The target is an anti-sigma factor antagonist from Burkholderiales.

Target sequence: MTTTATYKAIGRLDTLNASAVEKNLLALLVDDVQSITMDLSELDFISSAGLRVLLVVAKAAKAKGGKLLVQSLKPSVFEVIKISGFDRIITVQA

Starting binder sequence: MLTKKQKIKMIGPLLAFIIEGFLNEDGEGQERIKEKALSKLKKFSEEYNPEISELYKEAKKEKSPKDFFEKAIGRLLEILFNEISKQ

In silico complex, binder last:
């Protein structure tokens, strides 16, 4: 069975909360959950620490046969994802 | 040294190469990618970039591919983000 969990990030994903967000996302990948969909519609900012969280979670999901998908990125966050090459690593849905 | 635009053009492809190895390889494949990435880092460190030189010195000390990838990806992301934020 393949199951996808959802997570909504609000405000900022930066050094101050990166560890907590990482822990919460990894906790979703239990039992049959293989994939995560992140709703980024209310995310205003992502730092290098935040990008590292996305990478760690994407690898964990891939190890279970799933993926990390992100949705509804604001233009400023989307530009960071594109320039960093993360659109090659995670699935970006407008 | 390098212009902002040149740094982004250099760092982006290197970061993508390392991340693809981190995600798509395991075992001996990751060791091979680590060695190729170290060679690329050494070349870039010799050519024009003090941040890459410091990364190379730090990353070559890492014994395992896991530790290497974590160090290299994290530092390259920081370098790239700093360049982007100045635009």
């Amino acid at each position: 069975m393949t199951t996808t969990a959802t997570y909504k990030a609000i405000g900022r994903l930066d050094t101050l909360n990166a560890s907590a967000v990482e822990k919460n996302l990894l906790a979703l990948l239990v039992d049959d959950v293989q994939s995560i969909t992140m709703d980024l519609s209310e995310l205003d900012f992502i730092s290098s620490a935040g990008l590292r969280v996305l990478l760690v979670v994407a690898k964990a999901a891939k190890a279970k046969g799933g993926k990390l998908l992100v949705q509804s990125l604001k233009p400023s966050v989307f530009e960071v994802i594109k320039i960093s090459g993360f659109d090659r690593i995670i699935t970006v849905q407008a | 040294m390098l212009t902002k635009k040149q740094k982004i053009k250099m760092i982006g492809p290197l970061l993508a190469f390392i991340i693809e190895g981190f995600l798509n390889e395991d075992g001996e494949g990751q060791e091979r990618i680590k060695e190729k990435a170290l060679s690329k880092l050494k070349k870039f460190s010799e050519e024009y970039n003090p941040e890459i030189s410091e990364l190379y010195k730090e990353a070559k000390k890492e014994k395992s591919p896991k530790d290497f990838f974590e160090k290299a990806i994290g530092r390259l992301l920081e370098i790239l983000f700093n360049e982007i934020s100045k635009q």

All structures and binding changes described here are a computational model's predictions, not experimental observations.

## Mutant 1

The binder changes R to W at position 75, E to D at 78 and F to Y at 81, and computed binding holds level. Position 75 makes no lasting target contact either way. D78 hydrogen-bonds to target S48, which E78 only grazes. The ring at 81 trades target I46 and S48 for F45 while keeping S47. The starting design remains the reference, meaning the best design so far.

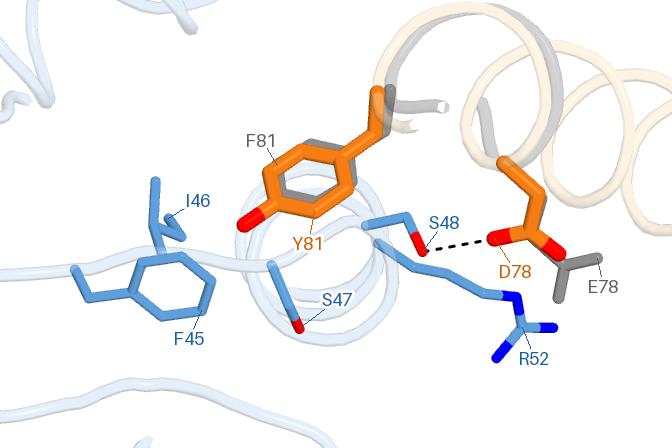
F to Y at 81 and E to D at 78 near target F45, I46, S47, S48 and R52, with old side chains gray, new ones orange and target residues blue. Here and below, any dashes link polar atoms that lie close in one sampled model; the text goes by what most predictions agree on, which may be fewer bonds.

## Mutant 2

A to G at position 16 is expected to neither help nor hurt. Alanine brushes target R88, and glycine is similarly marginal beside S84 and R88. Meanwhile binder L23 exchanges target L55 for K62. The substitution is not kept.

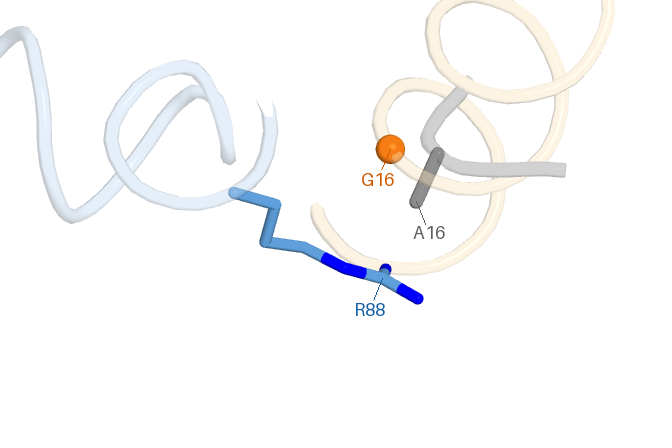
A to G at 16, with target R88.

## Mutant 3

Together, E to M at position 20, F to I at 22 and L to N at 77 are predicted to diminish binding. No reliable complex emerges, so the new contacts are unknown. In the reference, binder E20 skims target R88, F22 lies against L55 and K59, and L77 rests on L51. A polar asparagine facing leucine is a plausible liability, but the three effects cannot be separated.

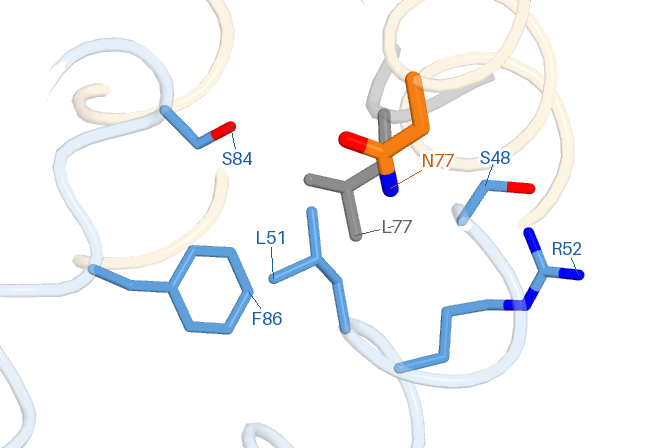
L to N at 77, with target S48, L51, R52, S84 and F86.

## Mutant 4

With F to Y at position 22, computed binding stays about the same. Tyrosine preserves the packing against target L55 and K59 and the backbone hydrogen bond to K59, so its hydroxyl appears tolerated. Binder L77 also reaches target R52. The reference is unchanged.

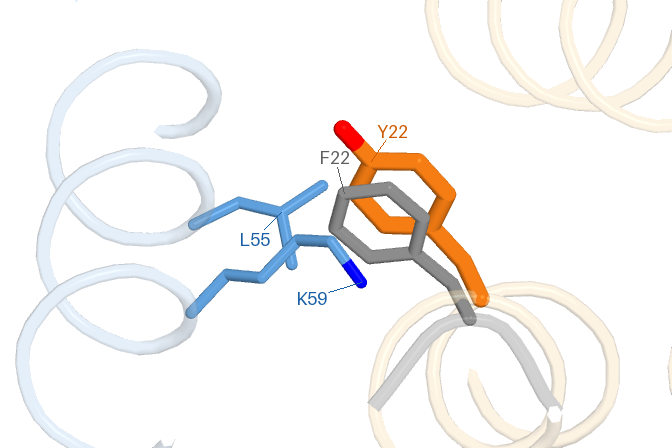
F to Y at 22, with target L55 and K59.

## Mutant 5

Combining A to G at position 16, F to E at 17 and F to Y at 22 is predicted to boost binding. G16 lightly touches target S84, G85 and R88. Y22 stays on target L55 and K59, though without the backbone hydrogen bond, and binder L80 loses target I83. F17 has no steady partner, whereas E17 brings a negative charge just within reach of target R88.

That charge pairing may be favorable. Still, although the other two substitutions are neutral singly, E17 is never tested alone, and the gain could need the combination. All three enter the new reference.

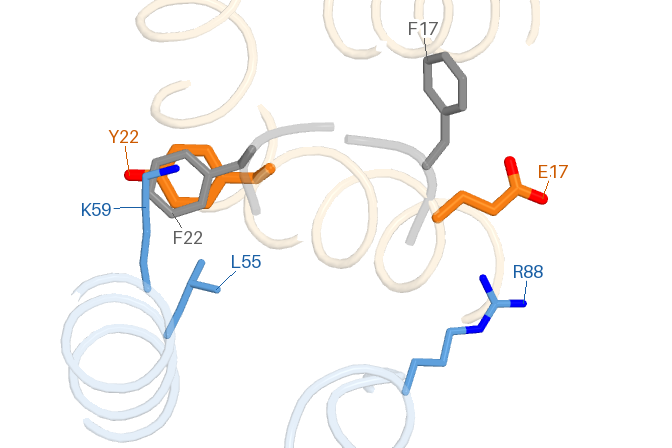
F to Y at 22 and F to E at 17, with target L55, K59 and R88.

## Mutant 6

G to A at position 12, E to D at 17 and I to A at 73 are jointly expected to hurt. Position 12 remains on the fringe of target I83 and S84. D17 forms a salt bridge with target R88, but A73 hardly reaches target L55, which isoleucine covers. Binder F81 gains target F45, while binder E78 loses a salt bridge to target R52. Thinner hydrophobic cover on L55 may outweigh the new charge pair.

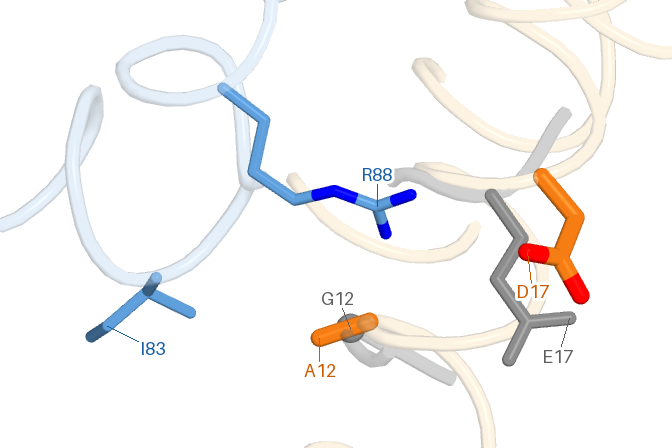
G to A at 12 and E to D at 17, with target I83 and R88.

## Mutant 7

Computed binding goes down sharply with L to M at position 15, E to F at 17 and L to V at 77. The binder's placement becomes uncertain. In the reference, binder L15 meets target S84, E17 is near R88, and L77 spans L51, R52 and F86. The shorter valine may fail to fill that space, though either accompanying substitution could contribute.

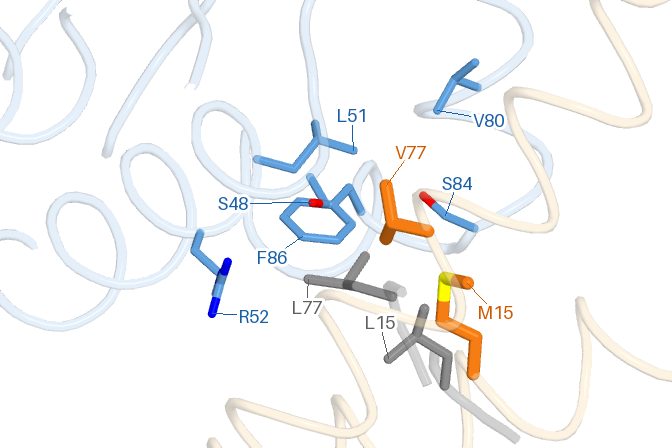
L to V at 77 and L to M at 15, with target S48, L51, R52, V80, S84 and F86.

## Mutant 8

K to R at position 60 leaves predicted binding essentially unchanged and is not adopted. Neither side chain engages the target. The salt bridge from binder E78 to target R52 disappears here too, suggesting that it is dispensable.

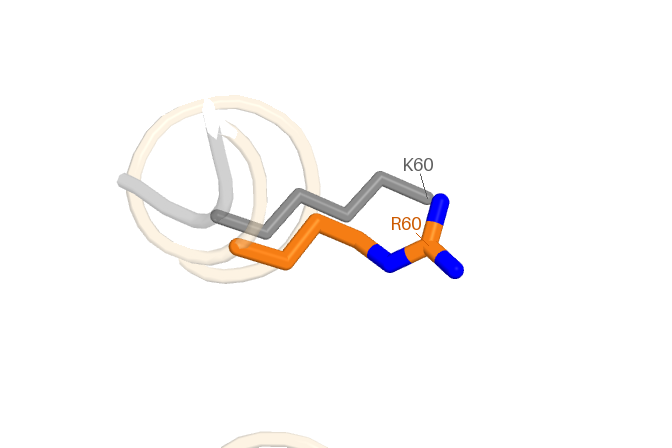
K to R at 60, with no target residue close enough to draw.

## Mutant 9

This mutant carries G to A at position 12, I to M at 73 and F to M at 81, and is predicted to diminish binding. A12 just grazes target I83. The methionines keep their predecessors' target partners: L55 for position 73, and S47, S48, L51 and V80 for 81. Elsewhere, binder L15 leaves target S84, and binder E20 and E78 lose salt bridges to target R88 and R52. Flexible methionines may seat the helices less firmly, but no substitution is isolated.

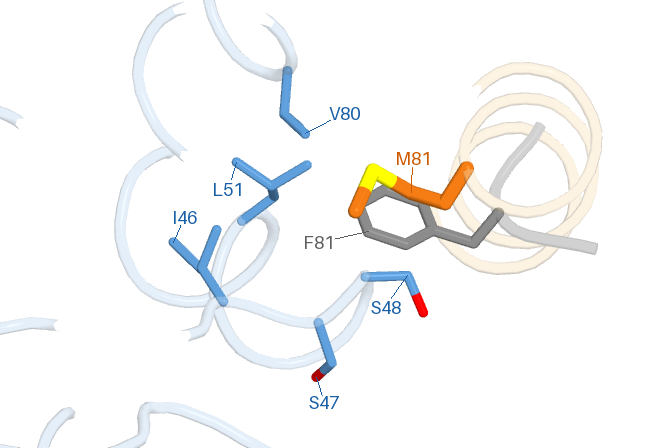
F to M at 81, with target I46, S47, S48, L51 and V80.

## Mutant 10

L to M at position 15, Y to W at 22 and L to W at 23 send computed binding down. All three retain their target neighbors: S84 for M15, L55 and K59 for W22, and A58, K59, K62 and I89 for W23. W22 also makes the backbone hydrogen bond to K59.

On the fourth helix, binder F81 loses target S47 and S48, E78 swaps its R52 salt bridge for contact with S48, and I84 gains V80. The bulky tryptophans may shift the binder enough to disturb this other helix.

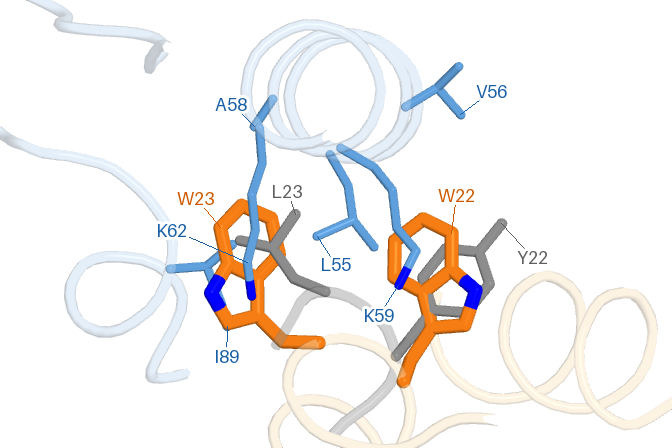
L to W at 23 and Y to W at 22, with target L55, V56, A58, K59, K62 and I89.

## Mutant 11

N to G at position 49 is expected to help. This binder loop position has no steady target contact before or after, so contacts do not explain the gain. Glycine might ease the turn between helices. The mutant becomes the reference.

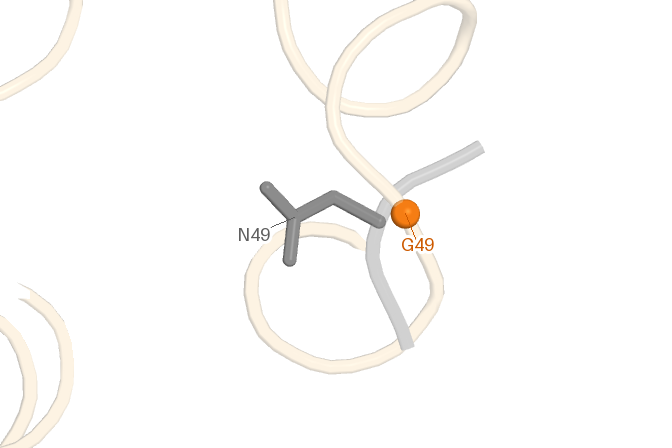
N to G at 49, with no target residue close enough to draw.

## Mutant 12

I to M at position 18 is expected to hurt. Neither residue makes sustained contact with the target. The cause is unclear, although isoleucine may better support the binder's own fold.

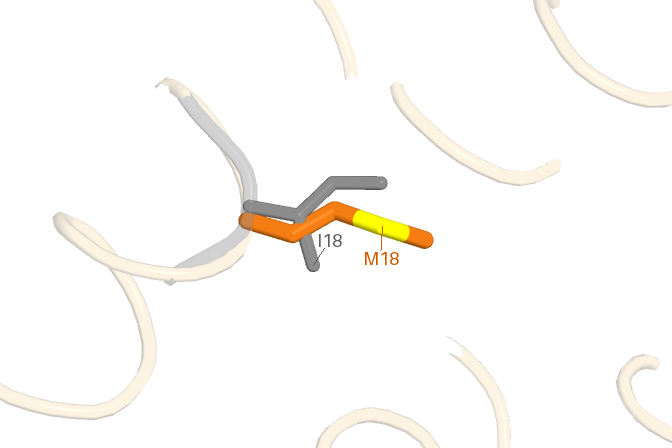
I to M at 18, with no target residue close enough to draw.

## Mutant 13

L to F at position 77, F to W at 81 and I to F at 84 are predicted to diminish binding greatly. The model finds no dependable docking arrangement. In the reference, binder L77 contacts target L51 and R52, F81 contacts S47, S48, L51 and V80, and I84 contacts I83. Enlarging all three on one helix face probably overcrowds it.

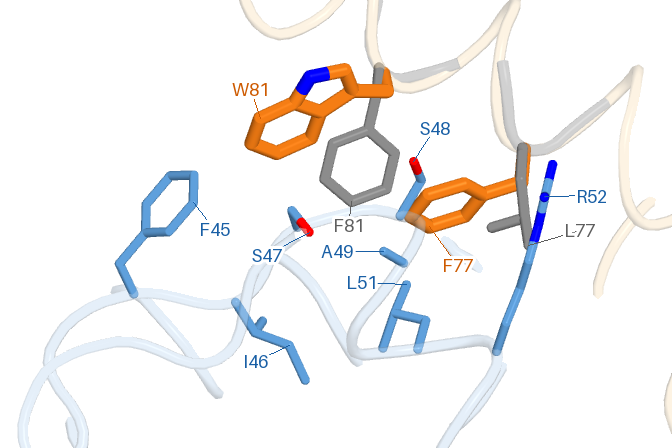
F to W at 81 and L to F at 77, laid onto the reference pose, with target F45, I46, S47, S48, A49, L51 and R52.

## Mutant 14

With only F to L at position 81, computed binding goes down steeply. Leucine still meets target S47, S48, L51 and V80, so the identity of its partners does not explain the drop. A broad, flat ring probably fills this site better, consistent with tyrosine being tolerated in mutant 1. Binder L23 also shifts from target A58 and K62 to L55.

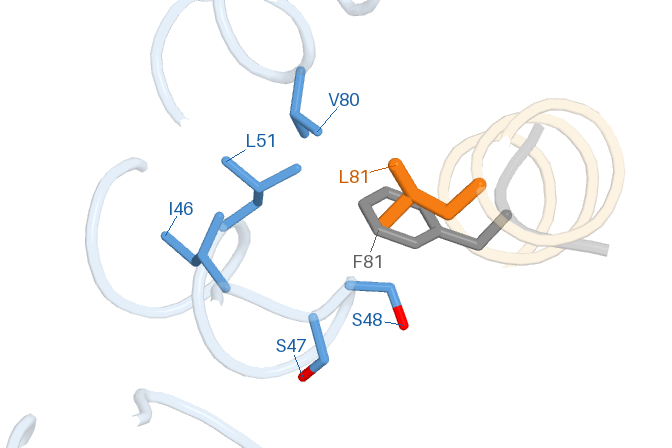
F to L at 81, with target I46, S47, S48, L51 and V80.

## Mutant 15

Computed binding goes up with I to A at position 19. Isoleucine touches target L55, F86 and I89, while alanine keeps only F86, which binder L15 now reaches as well. The smaller side chain may let the first helix settle more comfortably against the target. A19 is carried into the new reference.

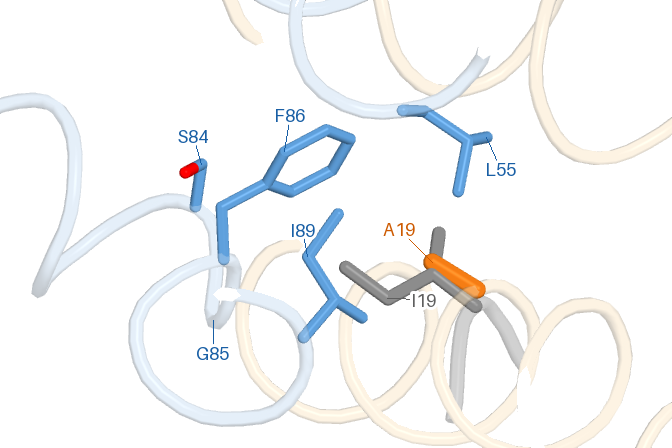
I to A at 19, with target L55, S84, G85, F86 and I89.

## Mutant 16

L to R at position 23 makes no clear difference to predicted binding. Arginine keeps the contacts with target A58, K59, K62 and I89 and hydrogen-bonds to the I89 backbone. Binder A19 gains target L55, N24 gains K62, and E25 forms a backbone hydrogen bond with K59. Placing a positive charge beside two lysines may offset these additions. The reference keeps leucine.

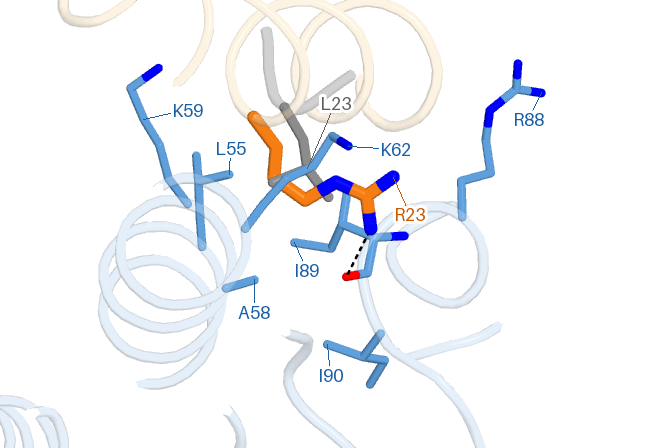
L to R at 23, with target L55, A58, K59, K62, R88, I89 and I90.

## Mutant 17

L to Y at position 15, L to F at 23 and N to Y at 24 are expected to hurt badly. Y15 and F23 retain the leucines' target partners. Y24 lies against target K62 and hydrogen-bonds to the R88 backbone, where asparagine only skims both residues. However, binder A19 and L77 both lose target F86, suggesting that the added rings prop the binder away from this hydrophobic residue.

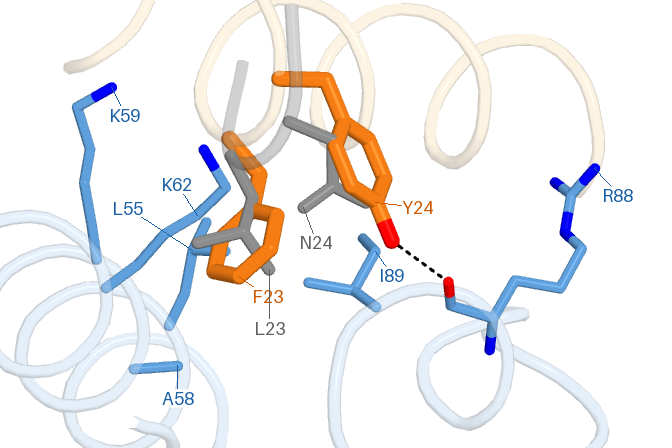
L to F at 23 and N to Y at 24, with target L55, A58, K59, K62, R88 and I89.

## Mutant 18

I to L at position 8, L to A at 15 and F to L at 81 are predicted to diminish binding. Position 8 remains marginal to target I83. A15 loses target F86 and scarcely reaches S84, while L81 keeps target S48 and V80 but loses S47 and L51. Binder A19 and L80 gain target L55 and I83, respectively, apparently without compensating. Mutant 14 makes L81 a likely contributor.

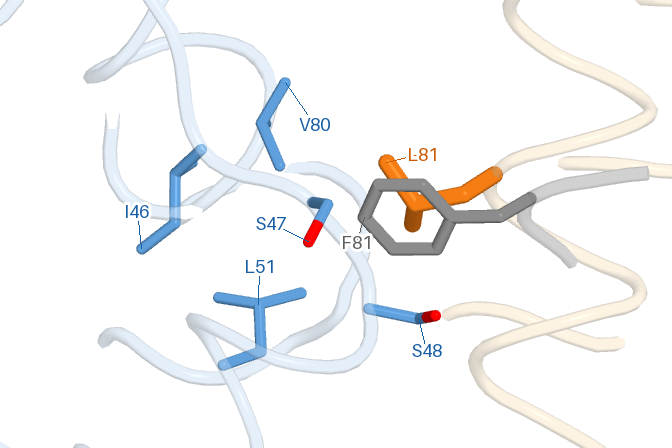
F to L at 81, with target I46, S47, S48, L51 and V80.

## The resulting design

The best design overall is mutant 15, whose modelled interface is confident and whose computed binding is far above the start. It carries A to G at position 16, F to E at 17, I to A at 19, F to Y at 22 and N to G at 49.

Final binder sequence: MLTKKQKIKMIGPLLGEIAEGYLNEDGEGQERIKEKALSKLKKFSEEYGPEISELYKEAKKEKSPKDFFEKAIGRLLEILFNEISKQ

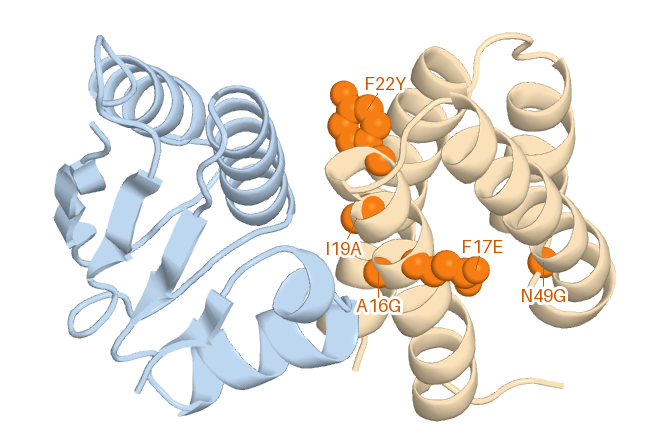
The final complex, with the target pale blue, the binder pale orange and side chains that differ from the start as orange spheres.

## What this target wants

The predictions favor a closely fitted, largely hydrophobic face built from the binder's first and fourth helices. On the fourth, they favor a phenylalanine-sized ring at 81 against target S47, S48, L51 and V80. Binder L77 sits against target S48, L51 and F86, and every mutant replacing it fares worse, though always with other changes. Binder I73, L80 and I84 cover target L55, S84 and I83, respectively.

On the first helix, the predictions favor a small residue at 19, sharing target F86 with binder L15. Either F or Y suits position 22 against target L55 and K59. Position 23 accepts L or R beside target A58, K59, K62 and I89. Acidic side chains appear to suit target R88, which forms a salt bridge with binder E20. Away from the interface, G49 and I18 are preferred.

The changes to avoid are leucine at 81, methionine at 18, and several larger aromatic residues introduced together. Extra hydrogen bonds or salt bridges do not reliably raise computed binding, so the predictions favor preserving the hydrophobic fit first.